# A nanobody against CutA1, mutation by mutation

The surface this nanobody covers on CutA1, a divalent ion tolerance protein from Pseudomonadota, combines a lysine-rich helical patch, an exposed loop and strands bearing aromatic side chains. Every structure and binding effect here is a prediction model's presumably reasonable guess, not a measurement.

Target sequence: MKIYFIYSTFKNIKSAKLLASKLVKNKLAACANIIPTIYSTYIWKNKTYTDKECSMIIKTTKSRVKKAINFIKANHSYECPAITAFPISDTHKAFQKWVKDQTK

Starting nanobody: QVQLVQSGGGLVQAGGSLRLSCAASVRTTIKGAMGWYRQAPGKQRELVADITRGGMTVYADSGKGRFTISRDNAKNTVYLQMNRLKPEDTAVYYCHAERGFGPGFGAWGQGTQVTVSS

This is the structural model for those sequences.
Amino acid sequence: MKIYFIYSTFKNIKSAKLLASKLVKNKLAACANIIPTIYSTYIWKNKTYTDKECSMIIKTTKSRVKKAINFIKANHSYECPAITAFPISDTHKAFQKWVKDQTK
Amino acid sequence: QVQLVQSGGGLVQAGGSLRLSCAASVRTTIKGAMGWYRQAPGKQRELVADITRGGMTVYADSGKGRFTISRDNAKNTVYLQMNRLKPEDTAVYYCHAERGFGPGFGAWGQGTQVTVSS
């Protein structure tokens, strides 16, 4: 059975750390990696912006991924946050077992 | 565009309490975080507290343990209970609601003066 990663971006590390803790404690994720500084570049109303954010990679299972997305959505500061999930094609077997055990 | 209408504030002696409230002018629930910032004369605007639709709260260290943020999603209203006020809490307090895809897309209230006398 494949594991899933969820990727999302956040306005600051304090809110990301709190959300990551809640995801793990609620067994919606086995762990979450926080990347403290990213630069997001986009066009809005014909002008280019670059913002500082942080990002998070959340490691979970197929059975938990929808509940994890809904939890992140409800506790995200942004109105329309980027919350995307993808299946992992290959995973170290012991790590896969650990992710499944932590999300039971 | 959302309009945020603030109430509360005013003059209070040190050690006192105030409750701020802020209501959004839309009928649908604000999906982003709502919260409070403050700006003292000559200083930059700083976060005081915010709260997500799901109830997750973040507090700045300056008010931690003294301030409590709460939110009524049905009324699109956010509240800040401020206890044990100090003169350094004197500032204009601004309500904020996150709108859109990231930072910088928010709506701001008109501001409410809070003055704490010694």
């Amino acid at each position: 059975m494949k594991i899933y990663f969820i990727y999302s971006t956040f306005k600051n590390i304090k809110s990301a750390k709190l959300l990551a803790s809640k995801l793990v404690k609620n067994k919606l994720a086995a762990c979450a990696n926080i990347i403290p500084t990213i630069y997001s570049t986009y066009i809005w109303k014909n002008k280019t912006y670059t913002d500082k954010e942080c990002s998070m990679i959340i490691k979970t299972t197929k059975s938990r991924v929808k509940k994890a997305i809904n939890f992140i959505k409800a506790n995200h500061s942004y109105e329309c946050p980027a919350i995307t999930a993808f299946p992992i094609s290959d995973t170290h077997k012991a790590f896969q077992k650990w992710v499944k055990d932590q999300t039971k | 565009q959302v309009q945020l209408v603030q109430s509360g504030g005013g003059l209070v002696q040190a050690g006192g309490s105030l409750r701020l409230s802020c209501a959004a002018s839309v009928r649908t629930t604000i999906k982003g975080a709502m919260g409070w910032y403050r700006q003292a004369p000559g200083k930059q605007r700083e976060l005081v507290a915010d709260i997500t639709r799901g109830g997750m709260t973040v507090y700045a260290d300056s008010g931690k343990g003294r301030f409590t943020i709460s939110r009524d999603n049905a009324k699109n209203t956010v509240y800040l209970q401020m206890n044990r006020l100090k003169p350094e809490d004197t500032a204009v307090y601004y309500c904020h609601a996150e709108r859109g895809f990231g930072p910088g897309f928010g709506a701001w209230g008109q501001g409410t003066q809070v003055t704490v006398s010694s």

Numbering runs sequentially along each chain, without an antibody scheme. Mutated residues belong to the nanobody, and their contact partners to CutA1. Each step is compared with the working design, the best so far.

## Step 1: tryptophan in place of Gly54, valine in place of Gly100

Both glycines form backbone hydrogen bonds: Gly54 in CDR2 with the target's Ala74, and Gly100 in CDR3 with Glu79 and Cys80. The pair is predicted to weaken binding greatly and is dropped. No reliable binding arrangement emerges. Either side chain might crowd a close backbone approach.

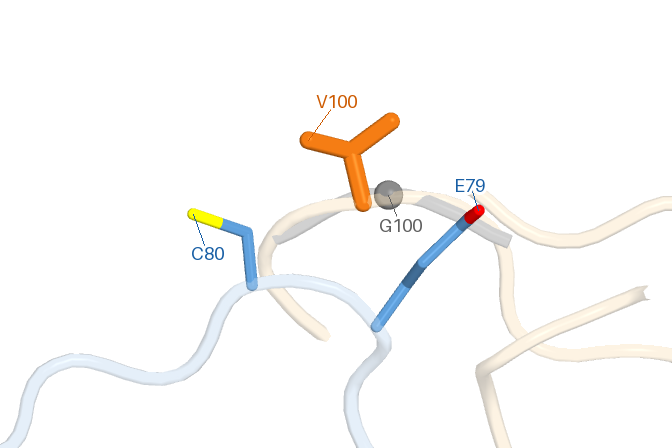
Valine in place of Gly100 near Glu79 and Cys80, with old side chains gray, new ones orange and target residues blue. These views use one predicted model apiece and draw its polar contacts as dashes; the text goes by what most predictions agree on, which may be fewer bonds.

## Step 2: aspartate in place of Glu98, serine in place of Gly104

In CDR3, Glu98 forms a salt bridge with the target's Lys11 and rests against Ser77, while Gly104 has no lasting contact. This combination is predicted to strengthen binding and becomes the working design.

Asp98 keeps both contacts and also packs against Lys11, and Ser104 hydrogen-bonds to Asp51. The nanobody's Lys31 and Pro103 now reach the target's Glu79 and Glu53, respectively. The shorter acid and the added hydroxyl may each help seat the loop.

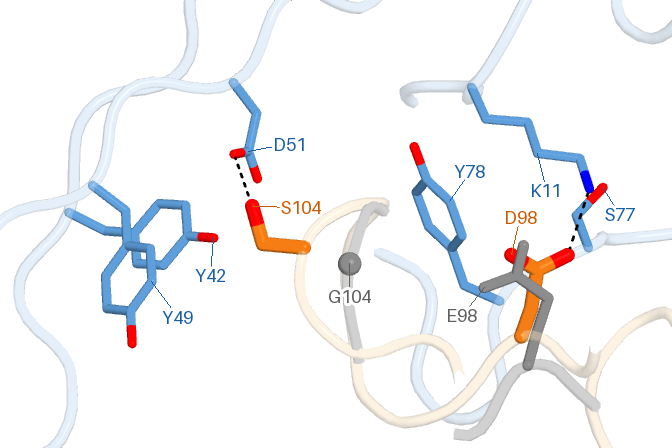
Aspartate in place of Glu98 and serine in place of Gly104, with target Lys11, Asp51 and Ser77.

## Step 3: tyrosine in place of Met56, glutamate in place of Arg99

Met56 in CDR2 lies against the target's Leu18, Leu19, Lys22 and Asn75. Arg99 in CDR3 forms a salt bridge with Glu79. The changes are predicted to weaken binding, so neither stays.

Tyr56 hydrogen-bonds to the Leu19 backbone but leaves Leu18, and the nanobody's Thr52 and Gly54 lose their hydrogen bonds. Glu99 hardly reaches Glu79, as expected for like charges. Both disturbances could contribute.

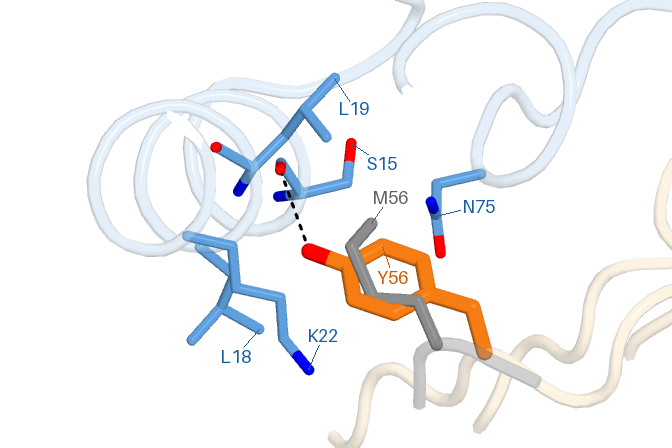
Tyrosine in place of Met56, with target Leu18, Leu19, Lys22 and Asn75.

## Step 4: arginine in place of Gly32, histidine in place of Thr52

Gly32 in CDR1 only brushes the target's Ser77 to Glu79, and Thr52 in CDR2 packs against and hydrogen-bonds to Asn75. Binding is predicted to weaken sharply, and the pair is discarded.

Arg32 forms a salt bridge with Glu79, and His52 spreads over Asn75, His76 and Ser77. However, the nanobody's Arg99 loses its bridge to Glu79, and Gly100 loses a backbone bond there. The new contacts may come at the expense of better ones.

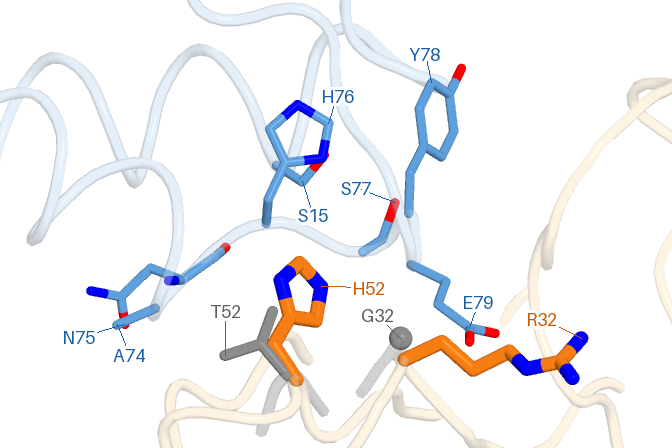
Arginine in place of Gly32 and histidine in place of Thr52, along target Ala74 to Glu79.

## Step 5: valine in place of Thr52, isoleucine in place of Thr57

Thr52 holds its hydrogen bond to the target's Asn75, while Thr57, also in CDR2, grazes Leu18. Together the mutations are predicted to strengthen binding, and both are carried forward.

Val52 still packs against Asn75, and Ile57 remains marginal. The nanobody's Gly54 and Tyr59 lose backbone hydrogen bonds, and Phe101 leaves the target's Tyr42. These contacts do not explain the gain, though the threonine's hydrogen bond appears dispensable.

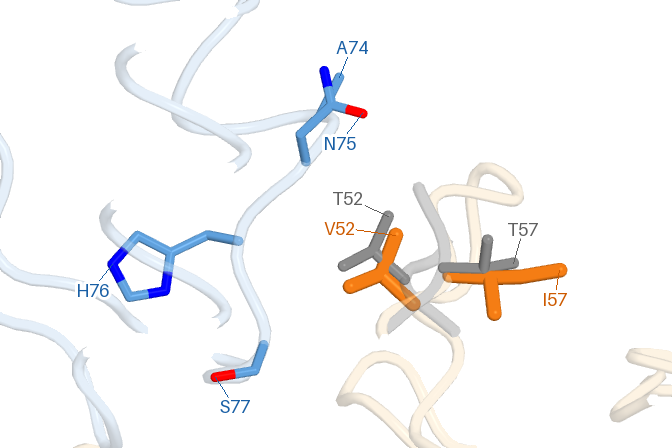
Valine in place of Thr52 and isoleucine in place of Thr57, with target Ala74 to Ser77.

## Step 6: histidine in place of both Tyr59 and Phe105

Tyr59 in CDR2 now scarcely meets the target's Lys14, whereas Phe105 in CDR3 packs against Tyr42 and Trp44. Predicted binding is essentially unchanged, so the working design stands.

His59 is equally peripheral. His105 keeps the packing, reaches Tyr49 and hydrogen-bonds to Tyr42. The cost of burying a polar ring may offset that bond.

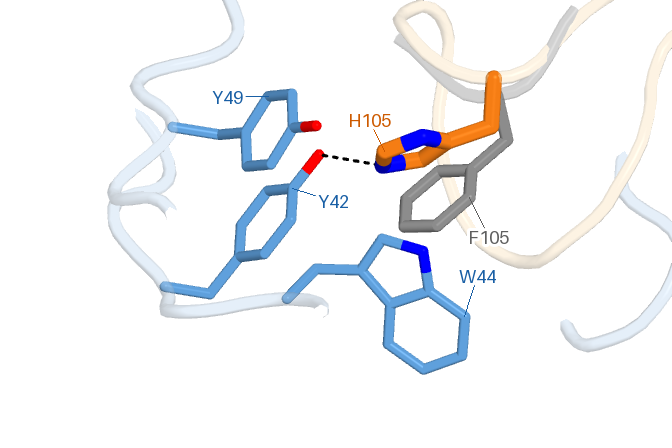
Histidine in place of Phe105, with target Tyr42, Trp44 and Tyr49.

## Step 7: glutamine in place of Met56, glutamate in place of Phe101

Met56 covers the target's Leu18, Lys22 and Asn75, and Phe101 in CDR3 contacts Trp44 and Cys80. The pair is predicted to weaken binding severely and is left behind. The complex can no longer be placed with confidence, plausibly because both nonpolar anchors turn polar at once.

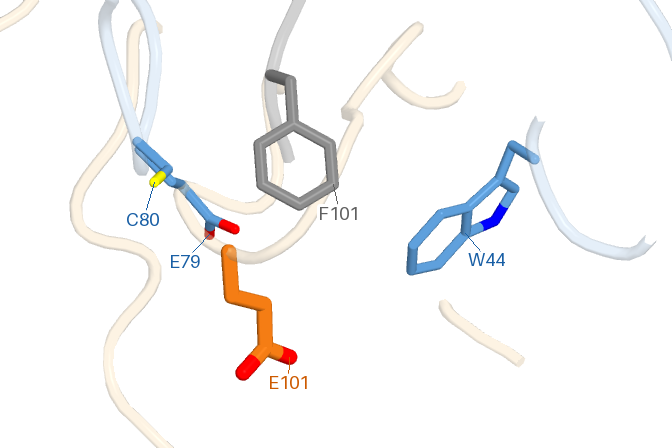
Glutamate in place of Phe101, overlaid on the earlier design's pose near target Trp44, Glu79 and Cys80.

## Step 8: alanine in place of Gly102, leucine in place of Phe105

Gly102 in CDR3 skims the target's Asp51 and Tyr78, and Phe105 sits on Tyr42 and Trp44. These mutations are predicted to strengthen binding and join the working design.

Ala102 packs against Tyr42, and Leu105 retains both aromatic partners. The nanobody's Phe101 trades Cys80 for Tyr42, Pro103 reaches Lys11, and Val52 reaches Ser77. An added methyl and a smaller hydrophobe may together let CDR3 fit more closely.

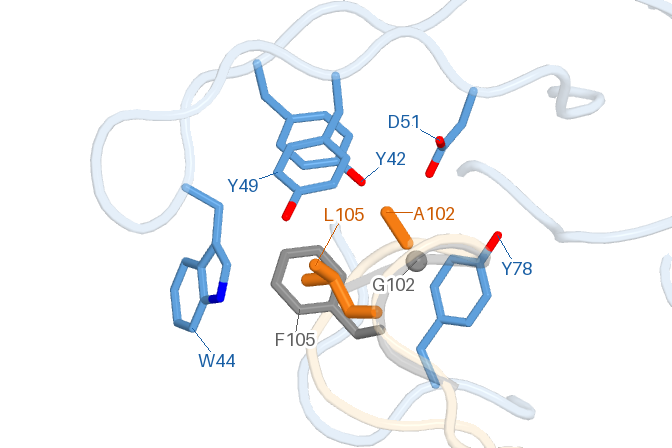
Alanine in place of Gly102 and leucine in place of Phe105, with target Tyr42, Trp44 and Tyr78.

## Step 9: glutamine in place of Val58, glutamate in place of Asp98

Val58 in CDR2 rests on the target's Lys14 and Ser15. Asp98 bridges to Lys11 and packs against it, Ser77 and Tyr78. A large weakening of binding is predicted, and neither mutation is kept.

Gln58 hydrogen-bonds to the Ser15 backbone. Glu98 keeps the bridge but stops packing against Lys11, and the nanobody's Arg99 stops packing against Glu79. A preference for the shorter acid would fit step 2, but Gln58 could equally be responsible.

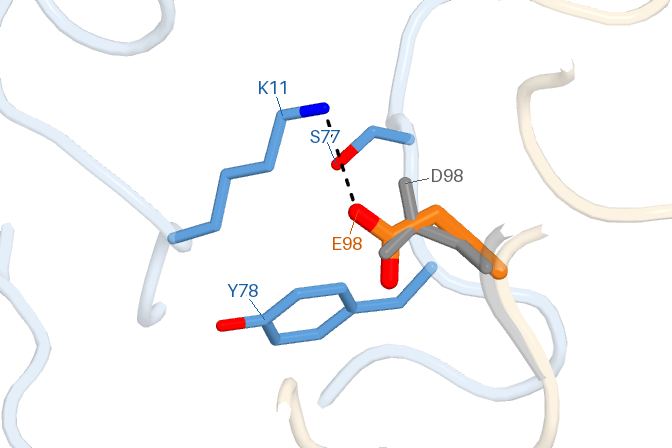
Glutamate in place of Asp98, with target Lys11, Ser77 and Tyr78.

## Step 10: leucine in place of Met56, tyrosine in place of Ser104

Met56 lies on the target's Leu18, Lys22 and Asn75. Ser104 touches Tyr49 and hydrogen-bonds to Asp51 through both backbone and side chain. The pair is predicted to weaken binding greatly and is rejected.

Leu56 keeps the same partners, while Tyr104 loses the side-chain bond to Asp51. That loss may matter, although branched leucine could also fit less well than flexible methionine.

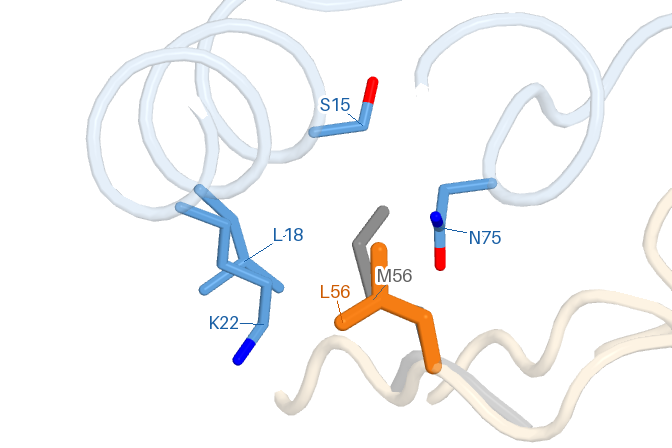
Leucine in place of Met56, with target Leu18, Lys22 and Asn75.

## Step 11: alanine in place of Gly32, aspartate in place of Pro103

Gly32 sits at the edge of the target's Ser77 to Glu79. Pro103 in CDR3 nestles among Lys11, Asp51, Glu53 and Tyr78. Binding is predicted to weaken substantially, so the working design stays.

Ala32 meets Glu79, but the nanobody's Arg99 stops packing there. Asp103 keeps Lys11 and makes a backbone bond to Asp51, yet loses Glu53 and Tyr78. Exchanging a rigid ring for a negative charge near target acids is probably costly.

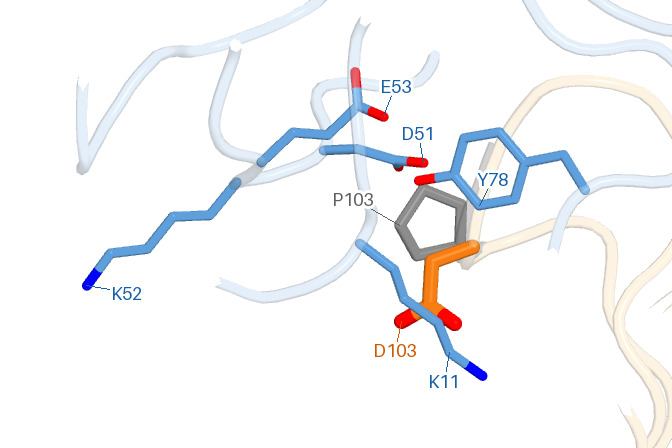
Aspartate in place of Pro103, with target Lys11, Asp51, Glu53 and Tyr78.

## Step 12: serine in place of Asp50, methionine in place of Arg99

Asp50 in CDR2 forms a salt bridge with the target's Lys11, as Arg99 does with Glu79. The substitutions are predicted to weaken binding and are not retained. Both neutral replacements fall almost out of contact, so lost charge pairing is the likely cause.

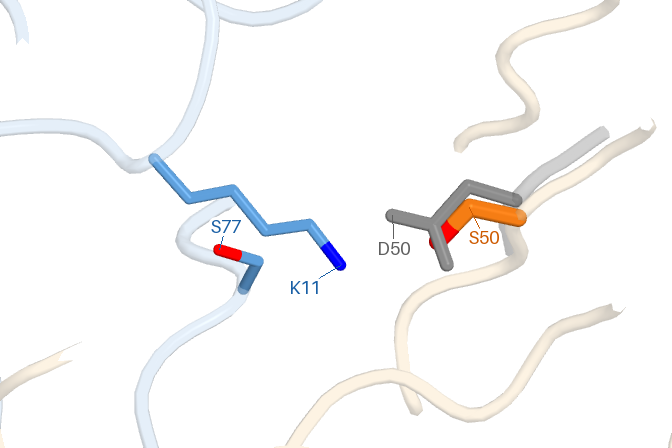
Serine in place of Asp50, with target Lys11 and Ser77.

## Step 13: tyrosine in place of Asp50, arginine in place of Leu105

Asp50 pairs with the target's Lys11, and Leu105 lies against Tyr42 and Trp44. This variant is predicted to weaken binding markedly and is set aside.

Tyr50 packs against Lys11 and Ser77 and hydrogen-bonds to Ser15, but cannot form the salt bridge. Arg105 keeps the aromatic contacts, hydrogen-bonds to Tyr42 and reaches Tyr49, which the nanobody's Ser104 leaves. The new bonds probably cannot repay a lost ion pair and a partly buried charge.

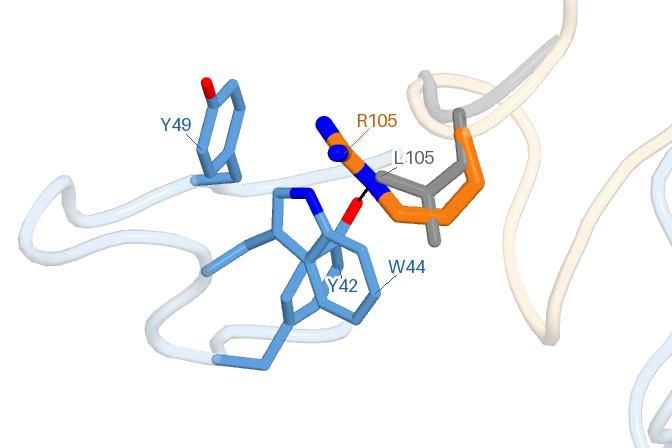
Arginine in place of Leu105, with target Tyr42, Trp44 and Tyr49.

## Step 14: lysine in place of Arg99, tryptophan in place of Leu105

Arg99 packs against and bridges to the target's Glu79, while Leu105 covers Tyr42 and Trp44. The prediction is for much weaker binding, and both mutations are dropped.

Lys99 hardly contacts Glu79, suggesting that positive charge needs arginine's reach and shape here. Trp105 hydrogen-bonds to Tyr42, but the nanobody's Phe101 loses Trp44, perhaps crowded out by the larger ring.

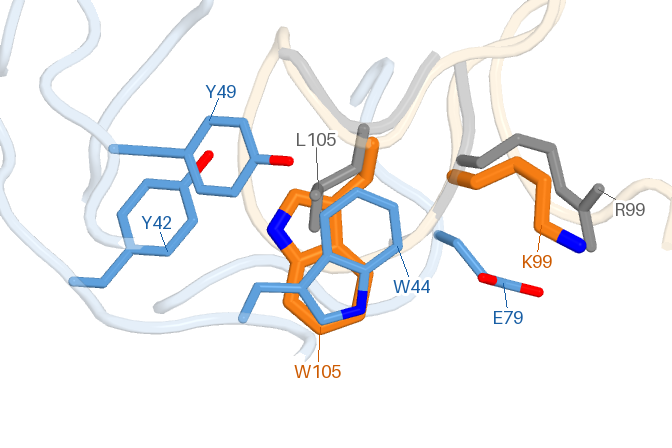
Lysine in place of Arg99 and tryptophan in place of Leu105, with target Tyr42, Trp44 and Glu79.

## Step 15: tyrosine in place of Val52, tryptophan in place of Ala102

Val52 contacts the target's Asn75 and Ser77, and Ala102 contacts Tyr42. The larger residues are predicted to weaken binding, leaving the working design unchanged.

Tyr52 adds His76 and Trp102 adds Ser40, while the nanobody's Phe101 shifts from Tyr42 to Cys80. The bulk may disrupt the packing gained in step 8.

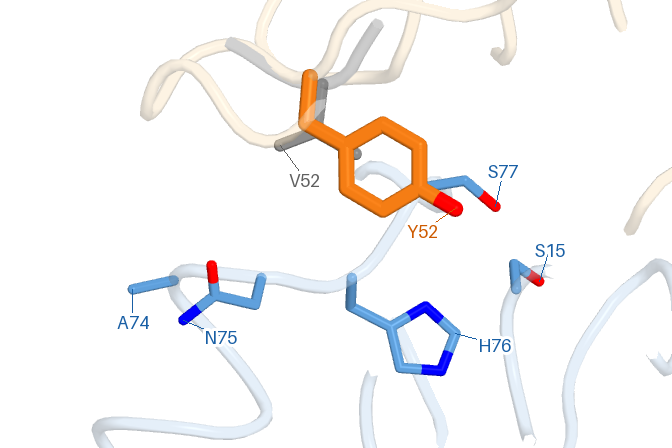
Tyrosine in place of Val52, with target Asn75, His76 and Ser77.

## Step 16: isoleucine in place of Gly100, threonine in place of Leu105

Gly100 makes backbone bonds to the target's Glu79 and Cys80, and Leu105 spans Tyr42 and Trp44. The pair is predicted to weaken binding and is not adopted.

Ile100 keeps the backbone-to-backbone pairing and touches Trp44, so a branched side chain can fit, although another bond to Glu79 disappears. Thr105 loses Tyr42, probably because it is too short. Either loss could matter.

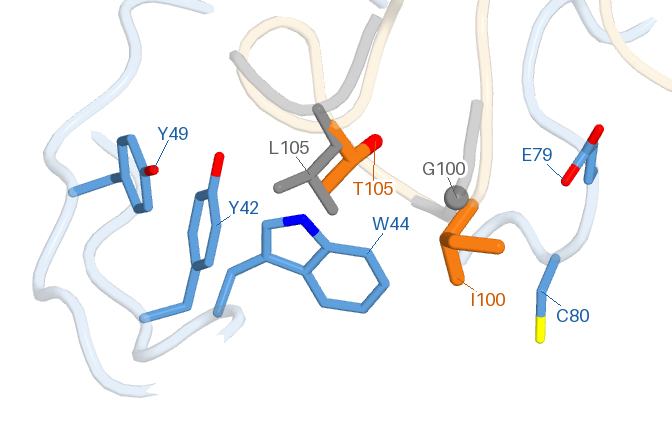
Isoleucine in place of Gly100 and threonine in place of Leu105, with target Tyr42, Trp44, Glu79 and Cys80.

## The resulting design

The best design comes from step 8 and carries Val52, Ile57, Asp98, Ala102, Ser104 and Leu105. It is predicted to bind far more strongly than the start, with a confidently modelled interface.

Final nanobody: QVQLVQSGGGLVQAGGSLRLSCAASVRTTIKGAMGWYRQAPGKQRELVADIVRGGMIVYADSGKGRFTISRDNAKNTVYLQMNRLKPEDTAVYYCHADRGFAPSLGAWGQGTQVTVSS

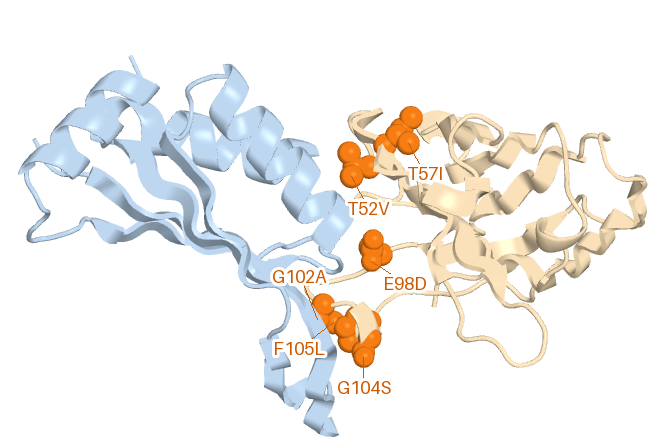
The whole complex, with the target pale blue, the nanobody pale orange and side chains differing from the start as orange spheres.

## What CutA1 wants from a binder

Because mutations come in pairs, individual preferences remain inferences. The predictions favor matched charges: nanobody Asp50 and Asp98 at the target's Lys11, Arg99 at Glu79, and the untested framework Asp61 at Lys14. They also favor backbone pairing along the target's Ser77 to Cys80 loop, supplied by Ala33 and Gly100.

Against the target's Tyr42 and Trp44, the favored arrangement is snug and nonpolar, with Phe101, a small Ala102 and a medium-sized Leu105. Between them, the nanobody's Pro103 offers a rigid ring to the target's Tyr78, and Ser104 a small hydrogen-bond donor to Asp51. Over the helices, the predictions favor flexible Met56 and compact Val52 and Val58.

They argue against removing the salt bridges, adding charge at nanobody positions 101, 103 or 105, and putting bulky rings at 52, 54, 102 or 104. Extra contacts alone are a poor guide, since they often displace existing ones.